# Reading a minibinder interface against a Leptospira YbjN domain-containing protein

Target, a YbjN domain-containing protein from Leptospira: MFSNDTSMQIDSSFNSDKPNKINLANRWNQKMRYSRSYLDTDVRLIIESDFDYSGGVSEEAIREFLQKFQILNSQFTTSLILAE

Starting minibinder, 72 residues: QQIINLQYLLAPGITQNMNIILNKPTKLWLETVYEFIESVKEEVLKKFPGDIESEKEFERVLKEIKKLIKSV

Folding the sequences together gives this model.
Amino acid sequence: MFSNDTSMQIDSSFNSDKPNKINLANRWNQKMRYSRSYLDTDVRLIIESDFDYSGGVSEEAIREFLQKFQILNSQFTTSLILAE
Amino acid sequence: QQIINLQYLLAPGITQNMNIILNKPTKLWLETVYEFIESVKEEVLKKFPGDIESEKEFERVLKEIKKLIKSV
């Protein structure tokens, strides 16, 4: 995962003993854009997004990317907290 | 590349670990990430105002980003 010049990737992992984490990740992927969710080899729930800034990018674009991730992360964490 | 990592509490028994992976970041990028981490800190501490461990983690990361900004 490499860009030519400048890039940013952000991911979150969650330590949780909630059941059915695979189903939560699959439902997320079915309904949400601009991110992906899965379980890693340690069975941790992951959500991630990346942004490639080849050719120069404004401060507003970077801020918008981070703000979108925060919104997605907040929605995902709410789903995780409420899961049974 | 630079990796910014932090962990904080989401709920009892659930912690979140966040990684921000930056390849060749500019000072502007790092300043924007700094502001983002500040906003996440505010959200977390509103939910858990007595969470000293998360507060320490956010403070550590904010200092780390300030050092990176000076080195660029």

The site combines a target strand, S7 to N15, with a helical surface that includes E59, I62, L66 and Q70. The binder's second strand pairs with the target strand, while its first helix lies against the helical surface. All structures and outcomes here are model predictions, not experimental results.

## T15G and W29I

Problem: Binder T15, in the second strand, hydrogen-bonds to target N15. Binder W29, in the first helix, rests against target T6, S7, M8, Y53 and I62. Do T15G and W29I compromise recognition of the target?

Solution: No, predicted recognition improves greatly, and both edits carry forward. G15 only grazes the target strand, while I29 retains target M8, Y53 and I62. The backbone of binder N23 gains a hydrogen bond to target Y53. A smaller residue at 29 may let the binder settle closer, though neither edit is tested alone.

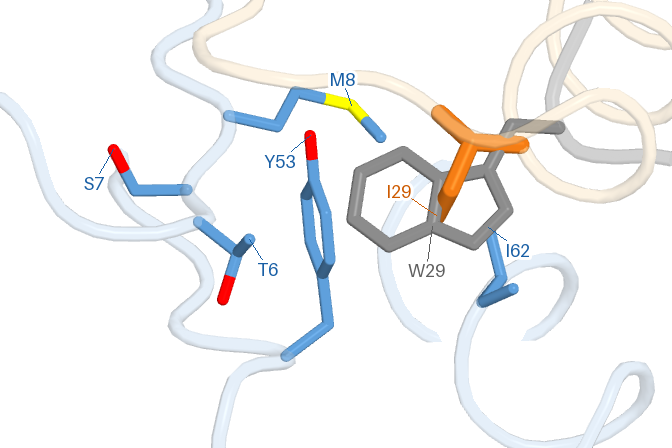
W29I beside target T6, S7, M8, Y53 and I62, with the old side chain gray, the new one orange and target residues blue. Each close-up shows one of several predicted models, with close polar atoms joined by dashes; the text counts only contacts that most of the models share.

## Q16N and V33F

Problem: Binder Q16, in the second strand, hydrogen-bonds to target S12 and N73 and touches F14. Binder V33, in the first helix, meets target M8. True or false: the Q16N and V33F variant would outperform the best design so far.

Solution: False, the two are predicted to tie, and tied variants are not carried forward. The shorter N16 loses target N73, and F33 contacts target L66 instead of M8. Gains and losses may cancel.

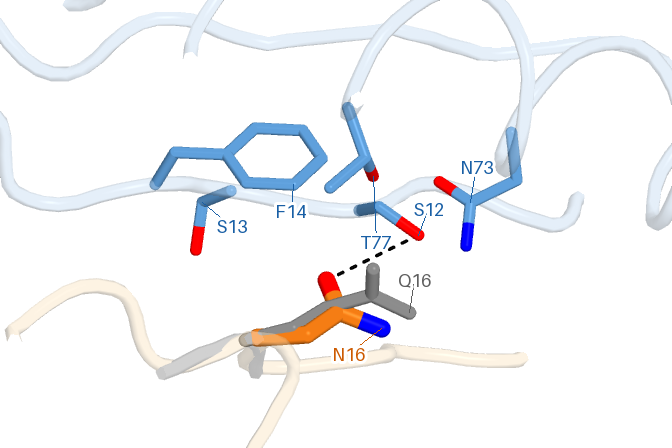
Q16N with target S12, S13, F14, N73 and T77.

## Q1D

Problem: Binder Q1, at the start of the chain, makes no lasting target contact. What happens to binding in the Q1D variant?

Solution: Predicted binding stays put. D1 also sits free of the target, so its charge probably matters little.

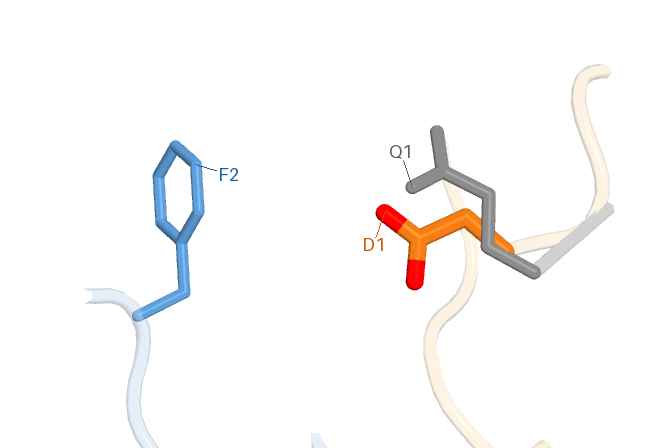
Q1D with target F2.

## I29P and E35D

Problem: In the first helix, binder I29 touches target M8, Y53 and I62, while binder E35 forms a salt bridge with target R63 near the like-charged E59. Do I29P and E35D compromise recognition?

Solution: No, modelled recognition is essentially unaffected. P29 keeps target Y53 and I62, and D35 loses the salt bridge while staying near target E59. This suggests that a compact nonpolar residue suffices at 29 and that the bridge is dispensable.

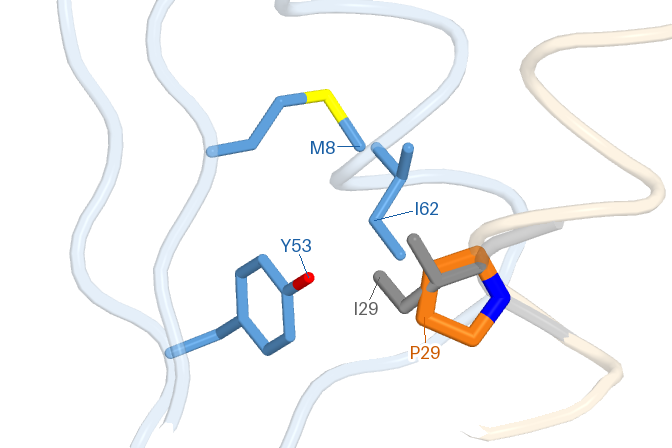
I29P with target M8, Y53 and I62.

## N19R and D51E

Problem: Binder N19, in the second strand, hydrogen-bonds to target D11, while binder loop residue D51 has no steady target partner. True or false: N19R with D51E would outperform the best design so far.

Solution: False, a tie is predicted. R19 keeps the backbone pairing and forms a salt bridge with target D11, and E51 stays unengaged. The bridge may simply replace a hydrogen bond of similar worth.

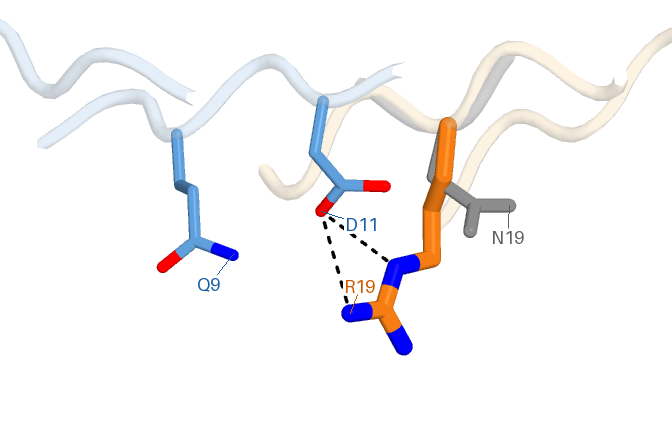
N19R with target Q9 and D11.

## P25I and V40T

Problem: Binder P25, in the loop before the first helix, brushes target Y53. Binder V40, within that helix, brushes target Q70. What happens to binding with P25I and V40T?

Solution: Predicted binding falls sharply, and the edits are dropped. The variant cannot be placed reliably on the target, so contacts offer no explanation. Losing proline may loosen the loop, or polar threonine may unsettle the helix.

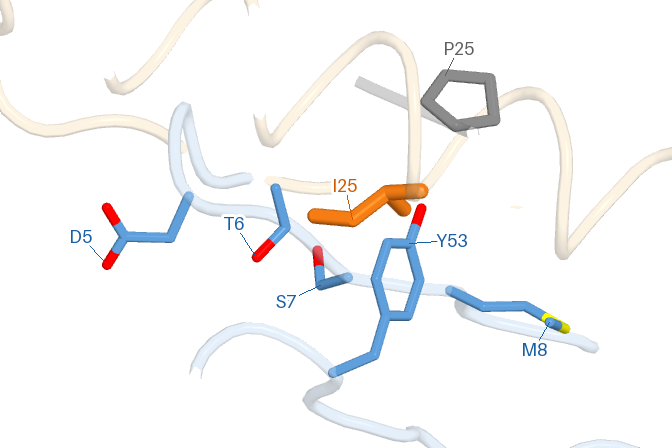
P25I, with the variant overlaid on the earlier design's pose, beside target D5, T6, S7, M8 and Y53.

## N17H

Problem: Binder N17, in the second strand, pairs with the backbone of target S13. Does N17H compromise recognition?

Solution: No, computed recognition is about the same. H17 keeps the pairing, although binder A11 loses contact with target I81. The backbone probably does the main work here.

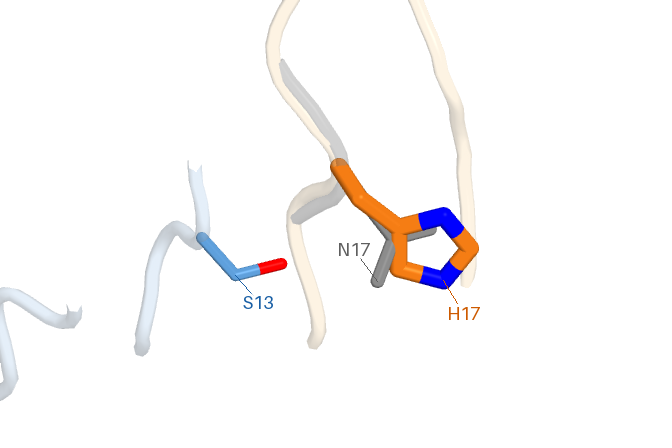
N17H with target S13.

## I20S and I29L

Problem: Binder I20, in the second strand, lies against target M8 and I10. Binder I29 meets target M8, Y53 and I62 from the helix. True or false: I20S with I29L would outperform the best design so far.

Solution: False, it is predicted to underperform by a wide margin, and is set aside. L29 keeps the same partners, but S20 hardly reaches target M8, Q9 and I10. Lost hydrophobic packing at 20 is the likelier cause, though leucine may contribute.

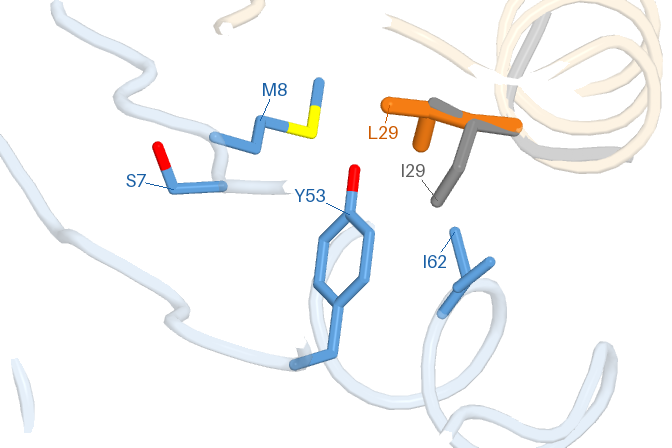
I29L with target S7, M8, Y53 and I62.

## T32N

Problem: Binder T32, in the first helix, sits against target I62 and R63. What happens to binding in the T32N variant?

Solution: Predicted binding goes up, and T32N carries forward. N32 retains target I62 and hydrogen-bonds to target E59, while binder S39 gains a hydrogen bond to target Q70. Asparagine's amide is a good donor for a carboxylate, which plausibly explains the gain.

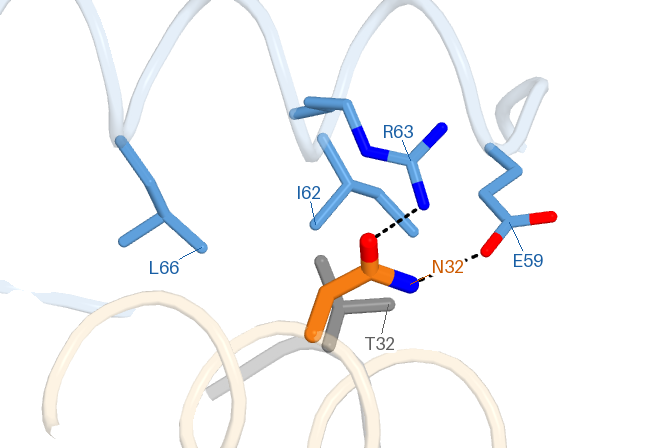
T32N with target E59, I62, R63 and L66.

## L10A and G15T

Problem: Binder L10, in the first strand, touches target F14 and T77. In the best design so far, binder G15 pairs with the backbone of target N15. Do L10A and G15T compromise recognition?

Solution: No, predicted recognition improves, and both edits carry forward. A10 keeps only target F14, the restored T15 adds a hydrogen bond to target N15, and binder I14 gains target F14 and L80. Threonine suits strands better than glycine, and alanine may make room for I14, but their effects cannot be separated.

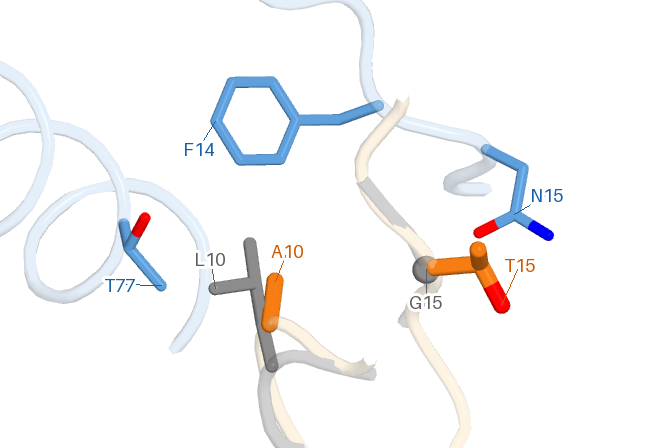
G15T and L10A with target F14, N15 and T77.

## Y8N

Problem: Binder Y8, in the first strand, skims target N73. True or false: the Y8N variant would outperform the best design so far.

Solution: False, the two are expected to tie. N8 has no stable target contact, suggesting that the ring contributes little.

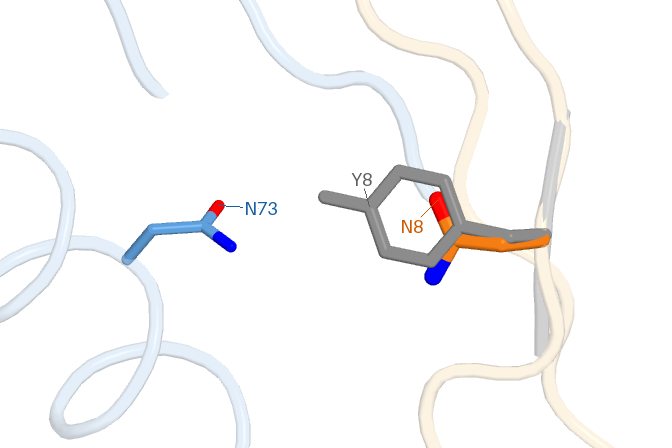
Y8N with target N73.

## A11D

Problem: Binder A11, in the first strand, rests on target I81. What happens to binding in the A11D variant?

Solution: Modelled binding holds level. Binder D11 still touches target I81, perhaps keeping its charge in water at the rim of the interface.

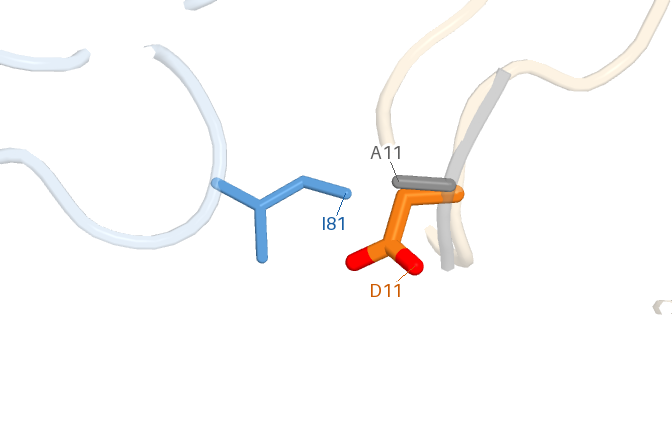
A11D with target I81.

## N17Y

Problem: Binder N17 shares a backbone hydrogen bond with target S13. Does N17Y compromise recognition?

Solution: No, predicted recognition hardly changes. Y17 keeps that bond and adds contact with target N15. As with histidine, the side chain seems secondary to the pairing.

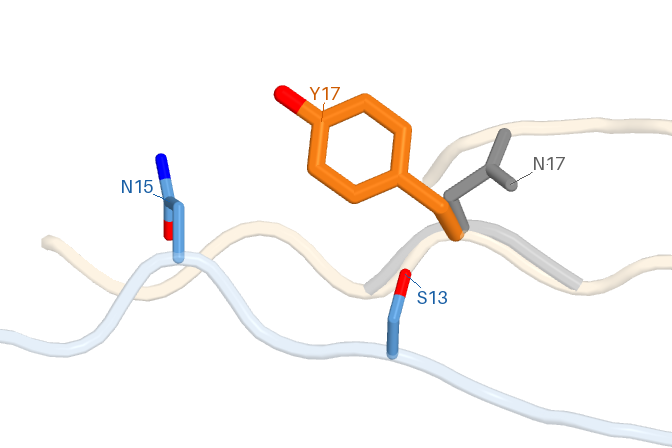
N17Y with target S13 and N15.

## T15Q and I21N

Problem: Along the second strand, binder T15 hydrogen-bonds to target N15, and binder I21 both pairs with and leans on target Q9. True or false: T15Q with I21N would outperform the best design so far.

Solution: False, the prediction is a tie. The extra bond to target N15 and the packing against target Q9 disappear, but both backbone pairings survive, which is apparently enough.

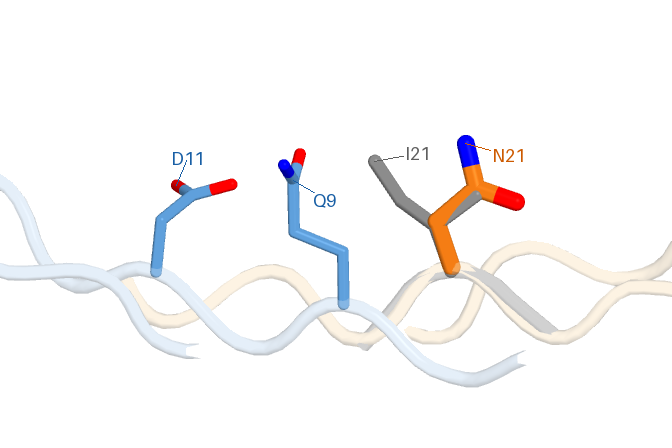
I21N with target Q9 and D11.

## I14L

Problem: Binder I14, in the second strand, nestles against target F14 and L80. What happens to binding in the I14L variant?

Solution: It is expected to stay put. L14 covers the same residues, although binder T15 loses its backbone pairing with target N15. Either hydrophobic shape seems to suit this patch.

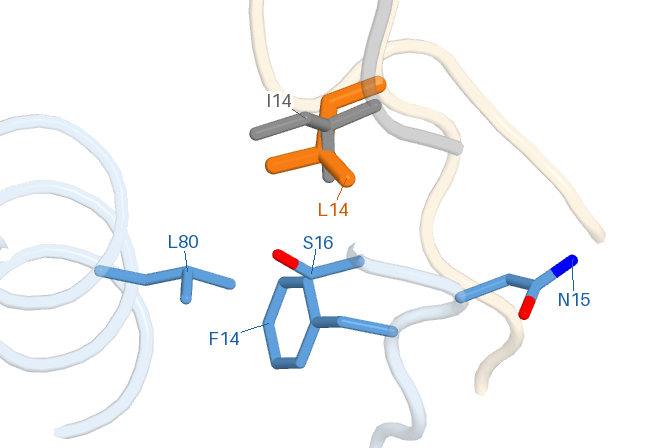
I14L with target F14, N15, S16 and L80.

## I21Q

Problem: Binder I21 engages target Q9 through backbone pairing and packing. Does I21Q compromise recognition?

Solution: No, computed recognition is largely unaffected. Q21 keeps only the pairing, and binder N19 loses a hydrogen bond to target D11. As with asparagine at 21, the lost packing appears expendable.

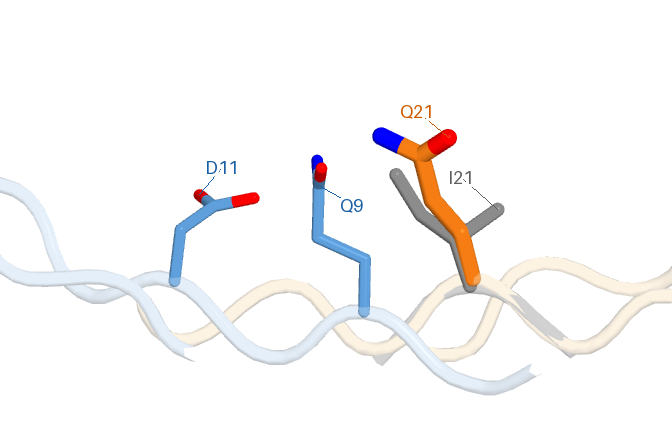
I21Q with target Q9 and D11.

## What this target wants

The best design overall carries L10A, W29I and T32N. It is predicted to bind far better than the start, with a confidently modelled interface.

Final sequence: QQIINLQYLAAPGITQNMNIILNKPTKLILENVYEFIESVKEEVLKKFPGDIESEKEFERVLKEIKKLIKSV

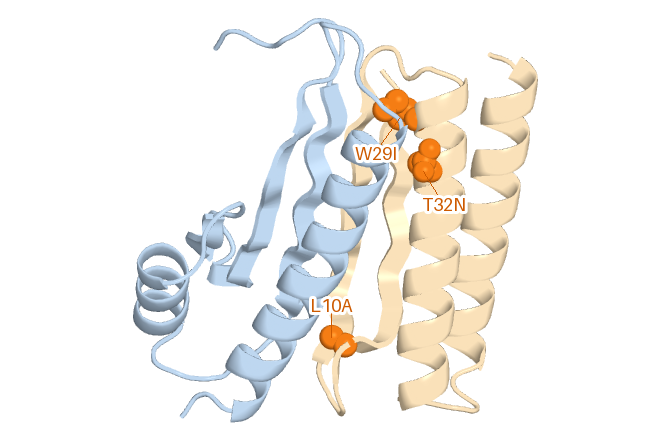
The final complex, with the target pale blue, the binder pale orange and side chains that differ from the start as orange spheres.

The predictions favor a binder strand whose positions 15, 17, 19, 21 and 23 pair with the target's backbone. Side chains at 17, 19 and 21 tolerate the changes tried. Hydrophobic packing looks important at binder position 20, against target M8 and I10, while isoleucine or leucine serves at binder position 14.

On the binder's helix, the predictions favor asparagine at 32 facing target E59 and, less certainly, a compact nonpolar residue at 29 against target Y53 and I62. They discourage I20S with I29L, and P25I with V40T, so the cautious choice is to keep binder I20, P25, I29 and V40.